The starting design was a nanobody of 119 residues, and the modelling could not place it on its target with any confidence. That target was the bacterial ribosomal RNA small subunit methyltransferase D.

Target sequence: MPKKKPSELRIIAGQFRSRKIVFFEEDGLRPTHNRIRETLFNWLAPYIENSVCLDAFAGSGALGFEALSRGAKQVTFCDLSRNIIQVLKENATTLKITNADFIQGDFVKQNILQNKFDVVFLDPPFQKEALLPACEFIMTHQLLNPHAQLYLEFKKKSIDLSQLPKNWVIKKHKETGTIEYLLCEFLG

Starting nanobody: EVQLLESGGGLVQPGGSLRLSCAASGRIYLYRSLAWFRQAPGKERELVSEIERHGDTKYADSVKGRFTISRDNSKNTLYLQMNSLKPEDTAVYYCNAKGPVTDDPKDYWGQGTLVTVSS

Computed backbone of the complex, before any changes:
Amino acid sequence: MPKKKPSELRIIAGQFRSRKIVFFEEDGLRPTHNRIRETLFNWLAPYIENSVCLDAFAGSGALGFEALSRGAKQVTFCDLSRNIIQVLKENATTLKITNADFIQGDFVKQNILQNKFDVVFLDPPFQKEALLPACEFIMTHQLLNPHAQLYLEFKKKSIDLSQLPKNWVIKKHKETGTIEYLLCEFLG
Amino acid sequence: EVQLLESGGGLVQPGGSLRLSCAASGRIYLYRSLAWFRQAPGKERELVSEIERHGDTKYADSVKGRFTISRDNSKNTLYLQMNSLKPEDTAVYYCNAKGPVTDDPKDYWGQGTLVTVSS
Repeated sequence: MPKKKPSELRIIAGQFRSRKIVFFEEDGLRPTHNRIRETLFNWLAPYIENSVCLDAFAGSGALGFEALSRGAKQVTFCDLSRNIIQVLKENATTLKITNADFIQGDFVKQNILQNKFDVVFLDPPFQKEALLPACEFIMTHQLLNPHAQLYLEFKKKSIDLSQLPKNWVIKKHKETGTIEYLLCEFLG
Repeated sequence: EVQLLESGGGLVQPGGSLRLSCAASGRIYLYRSLAWFRQAPGKERELVSEIERHGDTKYADSVKGRFTISRDNSKNTLYLQMNSLKPEDTAVYYCNAKGPVTDDPKDYWGQGTLVTVSS
């Protein structure tokens, strides 16, 4: 069957600057807005080089591929959808990326995540309820290196932030349109 | 920038109780901590009680067992329940919010509410 034409987004900076990654809107994907990605990676600039990253709800891979472009050592991409994971692998092949892992499945059910991470992206779909369980899973399974940076993206005002883990200090916080996003640091 | 407005002060007899409220113009769970301070005439402002974002509380020794700090995140309101009041509790009570803000971390203060404890 012929595929519908893919949508594209451009990597903002780093070794793959202006290179395109593809995704299919029929898969329900809404990539993180360019301006939010710019803001996030400005916040992450002191931490991203040689970091081990997790893109826990990868989608188009906009965040994970940007991290690789900016010098991350390794990115693990997780997504429920087999089709999304296949497209992520194809994008990685096109960019000649060899330092990415791909895991199909629900992030909070993945017993095989044995790495500790320096940077974690938590931007689940607009459906409520996935963000706080993901935070709990990360802590229960001890997935974080000291001073790890955690990006959280969610629908504006939908999350009571007092329920975040005690040792996650909110460092940055912004709202735009219907989206709220923040950067936390894990204090070990 | 959050705006803080205290209420609930007044005149009360020794041994009495008051409940102070601090209404915030924004979401209080964004702040690192919320606190009550007080300033008696001729004295420096002092910490009375503090509640951290995750619920841990601290109290000045002089108020332990008599005062209780609490909050309602859904109403964006901080409270101070004051029991067994003594004349030395007479002061202007101030609401305070401390938080890292991305570009300009600073404390935010209300204008205060007067509590007078006398017979």

All structures and binding effects described here were computed, not measured. Residues are numbered sequentially along each chain, with no antibody numbering scheme. Each mutant was built on, and compared with, the best design so far, called the reference.

The first mutant had histidine in place of Arg27 in the nanobody's CDR1 loop, where the arginine had no reliable contacts. It was a poorer predicted binder. Its position was just as uncertain, so no contact could explain the decline.

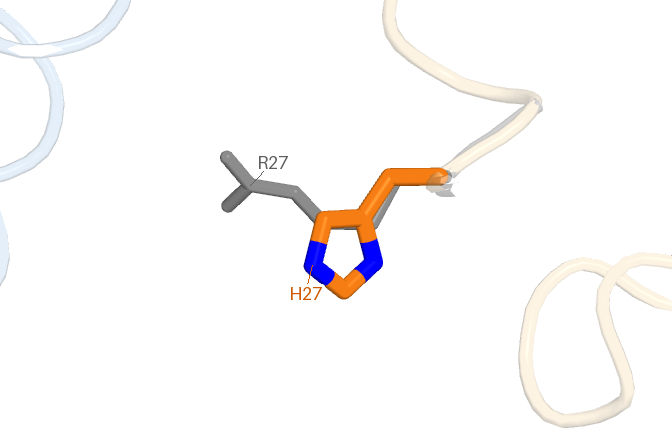
Histidine in place of Arg27, with no target residue near enough to draw; close-ups show the old side chain gray, the new one orange and target residues blue. Only one of the repeated predictions is pictured each time, with dashes for its possible hydrogen bonds; the text goes by what most predictions agree on, which may be fewer bonds.

Next came methionine in place of His54 in CDR2 and serine in place of Thr102 in CDR3, neither of which had a known partner. This too was a poorer predicted binder. It found no definite pose, and the swaps could not be judged separately.

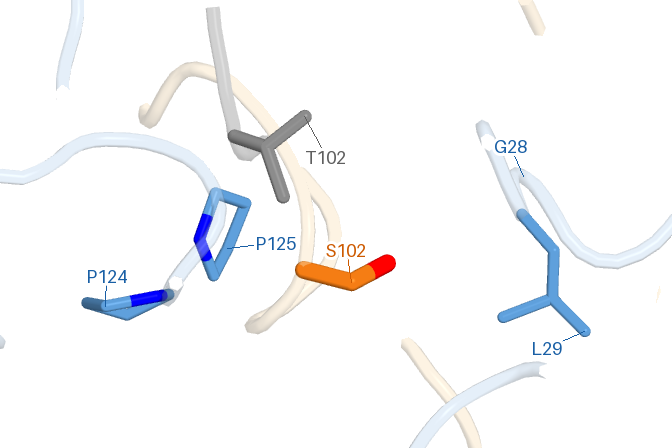
Serine in place of Thr102, with the target's Gly28, Leu29, Pro124 and Pro125.

Valine in place of Thr102, still without an assigned contact, was then tried alone. The result was a far better predicted binder, which became the reference. A clear pose emerged, with Val102 against the target's Val169 and its backbone hydrogen-bonded to that of the target's Ile170. Valine has threonine's branched shape with a methyl replacing the hydroxyl, which probably suited pairing with this hydrophobic stretch of strand.

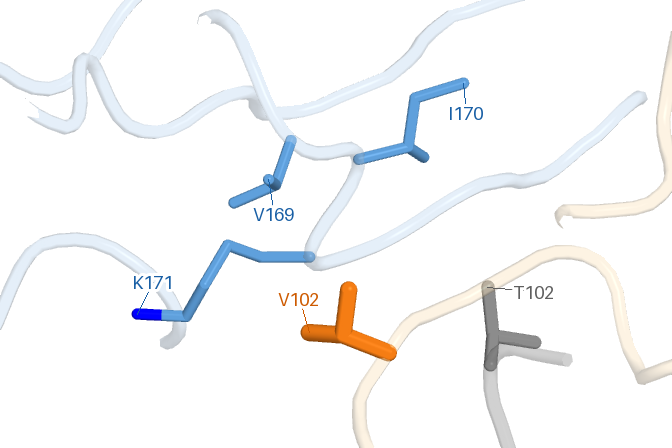
Valine in place of Thr102, with the target's Val169, Ile170 and Lys171.

The following mutant combined tyrosine in place of His54 with aspartate in place of Val101. The histidine had hydrogen-bonded to the target's Leu164 backbone and touched Pro165 and Lys166, while the valine lay against the target's Lys171 and Lys172. The pair made a far poorer predicted binder, with no dependable pose. Tyrosine may have been too bulky, or aspartate ill suited to lying along the hydrocarbon stems of lysines, despite its complementary charge.

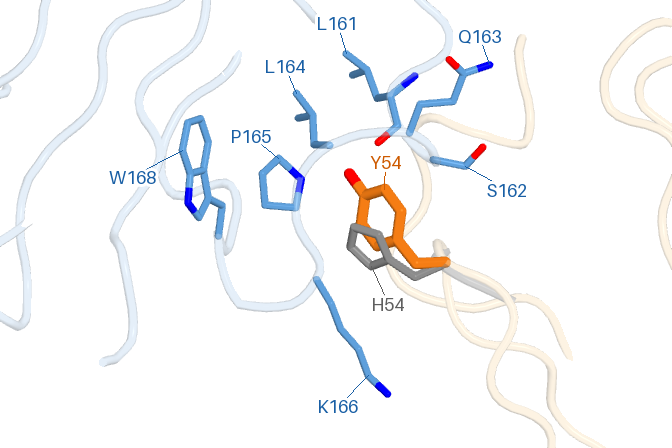
Tyrosine in place of His54, with target residues including Leu164, Pro165 and Lys166.

Glutamine in place of His54, at that same target loop, was paired with arginine in place of Lys106, a CDR3 residue with no consistent target contact. Again the mutant was a far poorer predicted binder. Its placement became uncertain, and the contacts did not reveal which swap was responsible.

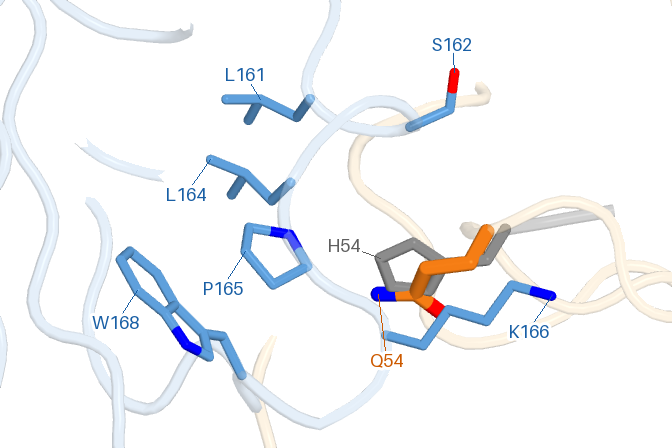
Glutamine in place of His54, with the target's Leu164, Pro165, Lys166 and neighbours.

Valine in place of Leu30 came with leucine in place of Val102. The old leucine had touched the target's Leu161, and the old valine its Val169 and Ile170. These conservative swaps gave a far poorer predicted binder that lacked a settled pose. Leucine is longer than valine and less inclined to form strands, so it may have disturbed the pairing at 102, though it was not tested alone.

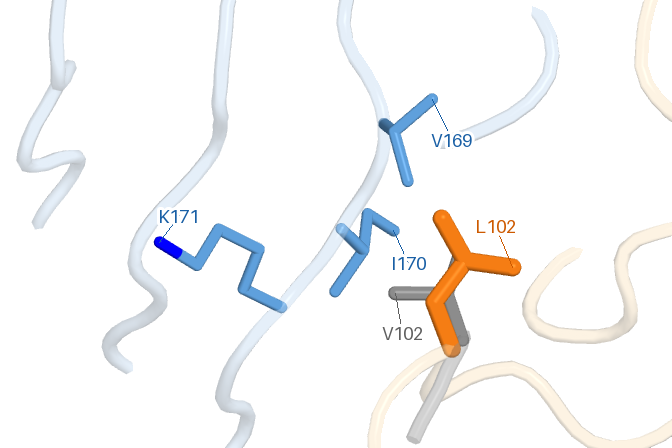
Leucine in place of Val102, with the target's Val169, Ile170 and Lys171.

Another mutant carried aspartate in place of Tyr29 and tyrosine in place of Arg53. Tyr29 had hydrogen-bonded to the target's Ile159 backbone and rested on Asp160 and Leu161; Arg53 had lain against the target's Ser162 and Ile170. It proved a far poorer predicted binder and could not be placed reliably. Aspartate might have been repelled by Asp160, and a rigid ring might not have fitted where the flexible arginine did.

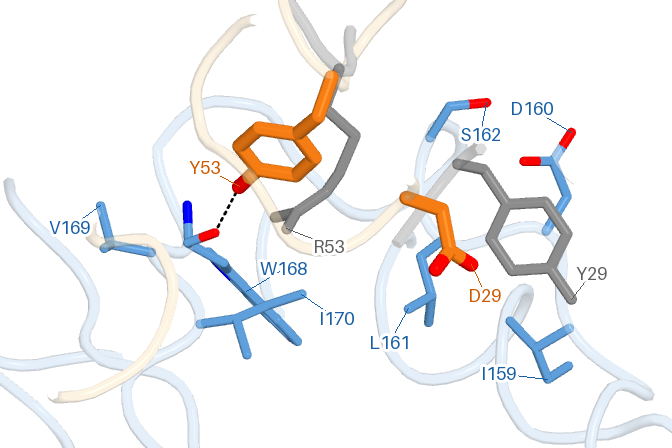
Aspartate in place of Tyr29 and tyrosine in place of Arg53, with target residues including Asp160, Leu161, Ser162 and Ile170.

Histidine in place of Tyr29 was then combined with valine in place of Leu30, altering the residues that met the target from Ile159 to Leu161. This was a better predicted binder, and both swaps entered the reference. His29 still touched Asp160 and Leu161 but hydrogen-bonded to the backbone of Leu161 instead of Ile159, while Val30 kept the Leu161 contact. The smaller ring may have fitted more closely. Valine's acceptance here also cast more suspicion on Leu102 in the earlier pairing.

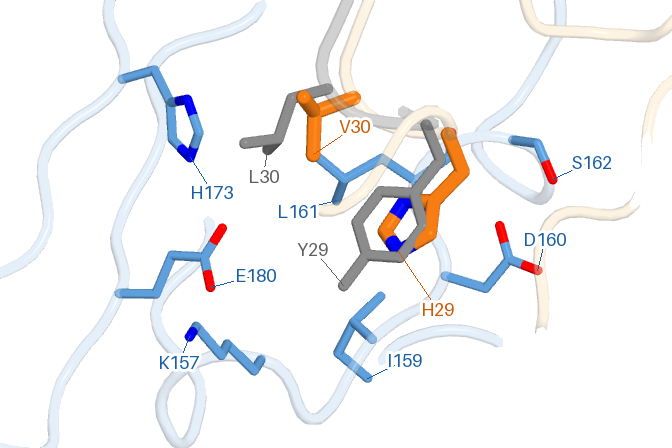
Histidine in place of Tyr29 and valine in place of Leu30, with target residues including Ile159, Asp160 and Leu161.

Proline in place of Val30 and alanine in place of Val102 changed the side chains touching the target's Leu161 and Val169, respectively. A poorer predicted binder resulted. Pro30 still reached Leu161, and Ala102 kept the backbone bond to Ile170 but lost Val169. Alanine may have been too small, although proline could also have strained CDR1.

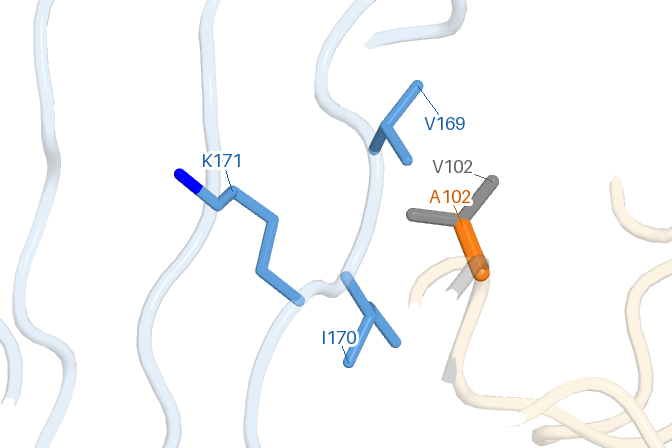
Alanine in place of Val102, with the target's Val169, Ile170 and Lys171.

Alanine in place of Val102, beside the target's Val169 and Ile170, was tried again with arginine in place of His54, which in this reference touched the target's Lys166. This mutant was a far poorer predicted binder, and its pose was unresolved. Since the pose had survived alanine before, the arginine was the likelier cause, perhaps through repulsion from Lys166.

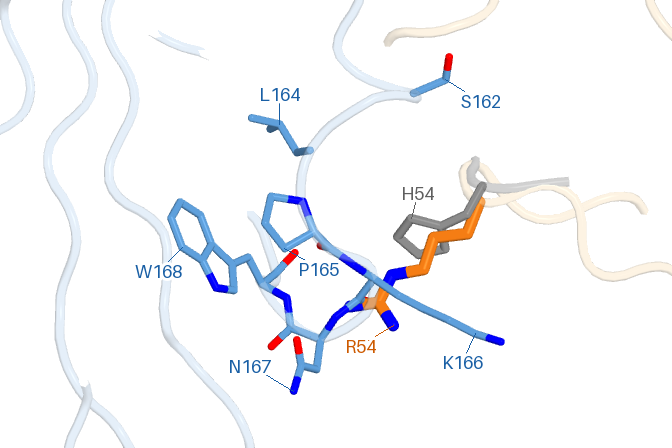
Arginine in place of His54, with target residues including Pro165, Lys166 and Asn167.

Threonine in place of His29 and glutamate in place of His54 altered the contacts with the target's Asp160 and Leu161 and with its Lys166. Together they produced a far poorer predicted binder with no trustworthy placement. Threonine may have been too short to stand in for the ring. Any attraction between glutamate and Lys166 was evidently not enough to compensate.

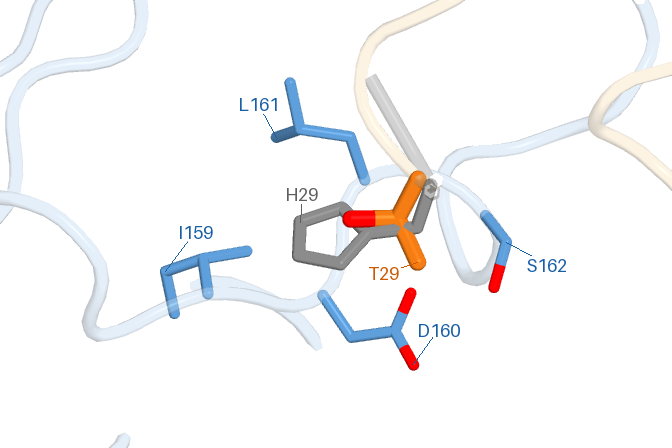
Threonine in place of His29, with the target's Ile159, Asp160, Leu161 and Ser162.

Glutamine in place of His54, next to the target's Lys166, returned alongside isoleucine in place of Pro100, which had only grazed the target's Ile170 and His173. The combination was a better predicted binder and took over as the reference. Gln54 kept the Lys166 contact and hydrogen-bonded to the target's Pro165 backbone. Ile100 settled against Ile170 and His173, and Val101 gained contact with Ile170, although Val102 lost Val169. Fuller hydrophobic packing and the new bond could each have helped. Glutamine's earlier poor showing may therefore have reflected Arg106 or the different surrounding residues.

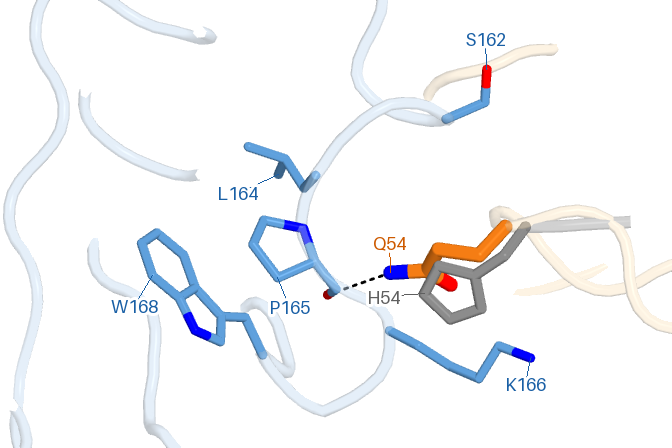
Glutamine in place of His54, with target residues including Leu164, Pro165 and Lys166.

The next swaps were asparagine in place of Arg27 and valine in place of Ile100. The arginine had lain along the target's Lys157 and formed salt bridges with its Glu175 and Glu180; the isoleucine had covered Ile170 and His173. The mutant was a far poorer predicted binder, without a well-defined pose. Losing the positive charge seemed the greater disturbance, but the shorter valine may have contributed.

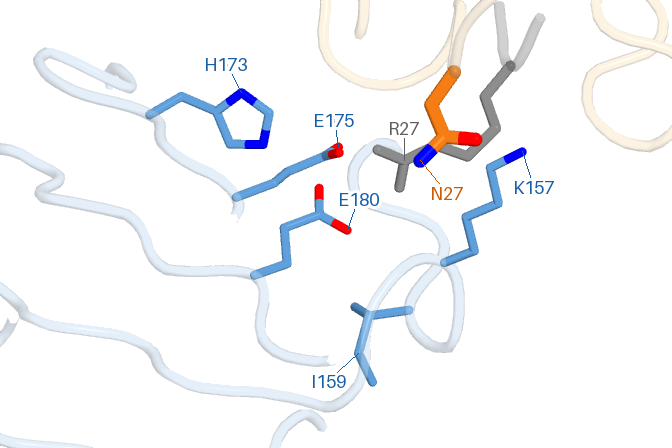
Asparagine in place of Arg27, with target residues including Lys157, Glu175 and Glu180.

Glutamine in place of Arg27 changed only the residue that bridged to those glutamates. Even alone, this swap yielded a far poorer predicted binder, and the pose dissolved. Glutamine is polar and fairly long but uncharged, so the site probably needed arginine's charge and reach.

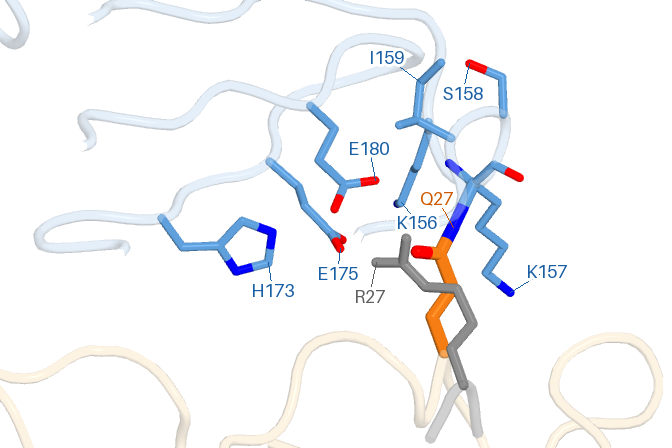
Glutamine in place of Arg27, with the target's Lys157, Glu175, Glu180 and nearby residues.

Glycine in place of Arg27 was joined by asparagine in place of Asp56, a CDR2 residue salt-bridged to the target's Lys166. Here too was a far poorer predicted binder with an uncertain position. Both swaps removed charge pairings, but since losing Arg27 alone had already been so costly, little could be inferred about Asp56.

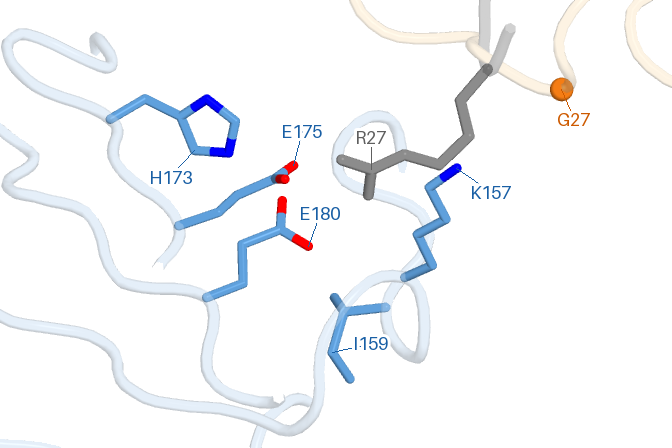
Glycine in place of Arg27, with target residues including Lys157, Glu175 and Glu180.

Leucine in place of Val30, at the target's Leu161, came with threonine in place of Val101, which ran along the target from Ile170 to His173. This was about as good a predicted binder as the reference, which stayed unchanged. Leu30 touched Leu161, and Thr101 kept Ile170, Lys171 and Lys172 but not His173. Val102 regained Val169, while Ile100 lost Ile170. These shifts may have balanced out, with threonine preserving valine's shape.

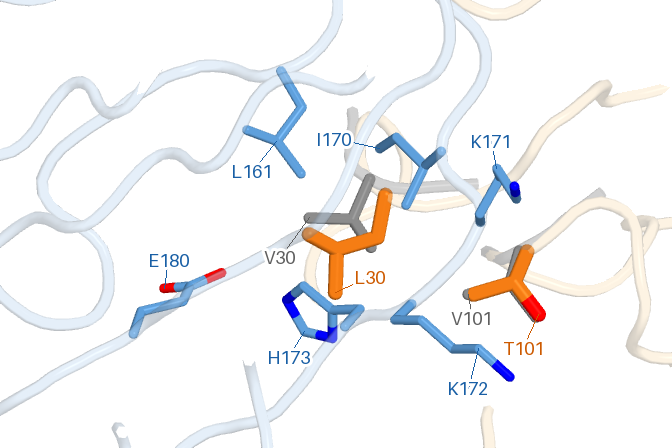
Threonine in place of Val101 and leucine in place of Val30, with the target's Leu161 and Ile170 to His173.

Tyrosine in place of His29 and proline in place of Ile100 restored starting residues, where histidine had met the target's Asp160 and Leu161, and isoleucine its Ile170 and His173. The reversal made a far poorer predicted binder. Tyr29 kept the packing but lacked the bond to the Leu161 backbone, Pro100 only brushed its neighbours, and Val101 lost Ile170. Both the missing bond and the looser CDR3 packing plausibly mattered.

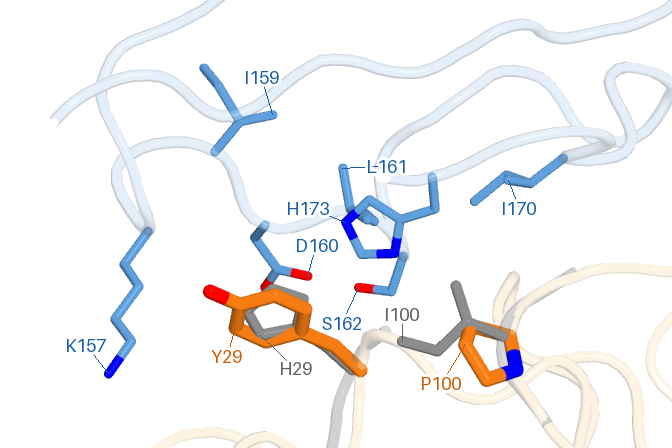
Tyrosine in place of His29 and proline in place of Ile100, with target residues including Asp160, Leu161, Ile170 and His173.

Phenylalanine in place of His29, which hydrogen-bonded to the target's Leu161 backbone, was paired with asparagine in place of Arg53, which spanned the target's Leu161, Ser162 and Ile170. The outcome was a far poorer predicted binder with no convincing pose. Phenylalanine's ring cannot make such a bond and asparagine is much shorter than arginine, so either could have been responsible.

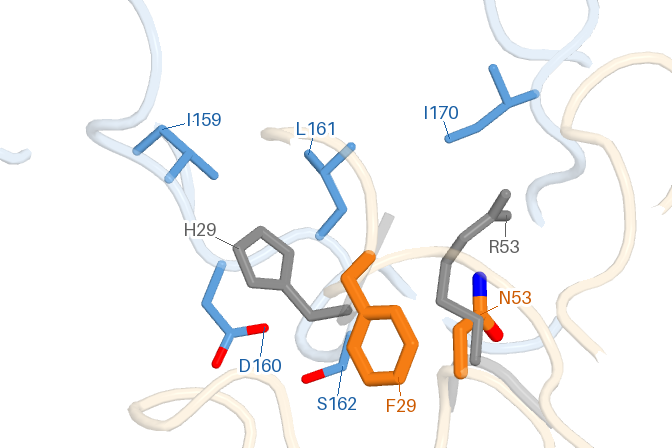
Phenylalanine in place of His29 and asparagine in place of Arg53, with the target's Ile159 to Ser162 and Ile170.

The best design overall carried His29, Val30, Gln54, Ile100 and Val102. It was a far better predicted binder than the start, although its modelled interface was only moderately confident.

Final nanobody: EVQLLESGGGLVQPGGSLRLSCAASGRIHVYRSLAWFRQAPGKERELVSEIERQGDTKYADSVKGRFTISRDNSKNTLYLQMNSLKPEDTAVYYCNAKGIVVDDPKDYWGQGTLVTVSS

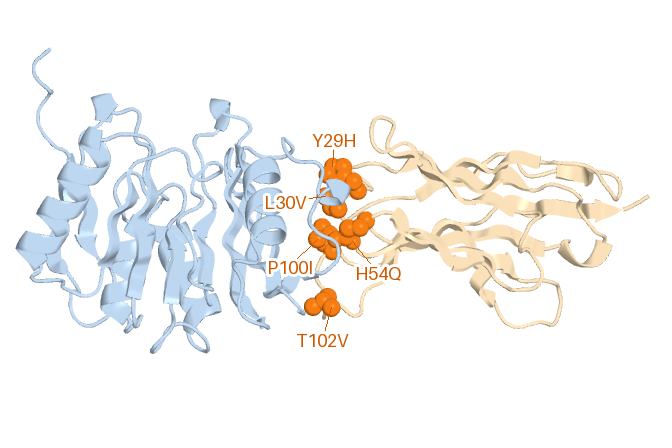
The whole final complex, with the target pale blue, the nanobody pale orange and side chains that differ from the start as orange spheres.

The predictions favored a binder that covered the target between Lys157 and Glu180. The clearest preferences, each shown by a single swap, were for binder Arg27, reaching the target's Glu175 and Glu180, and binder Val102, whose backbone paired with the target's Ile170. Branched side chains suited the rest of that CDR3 stretch, with isoleucine at 100 and valine or threonine at 101.

Around the target's Leu161, the predictions favored a hydrogen-bonding histidine at binder position 29 and valine or leucine at 30. Binder Arg53 lay across Leu161, Ser162 and Ile170, and framework Asn73 hydrogen-bonded to Ser162. At the target's Pro165 and Lys166, they favored neutral, polar glutamine at binder position 54, with Asp56 supplying the opposite charge to the lysine.

Chiefly to be avoided were the loss of arginine at binder position 27 and a return to threonine at 102. On the weaker evidence of paired swaps, the predictions also disfavored leucine or alanine at 102, proline at 100, aspartate at 101, charged or bulky residues at 54, and replacing His29 or Arg53.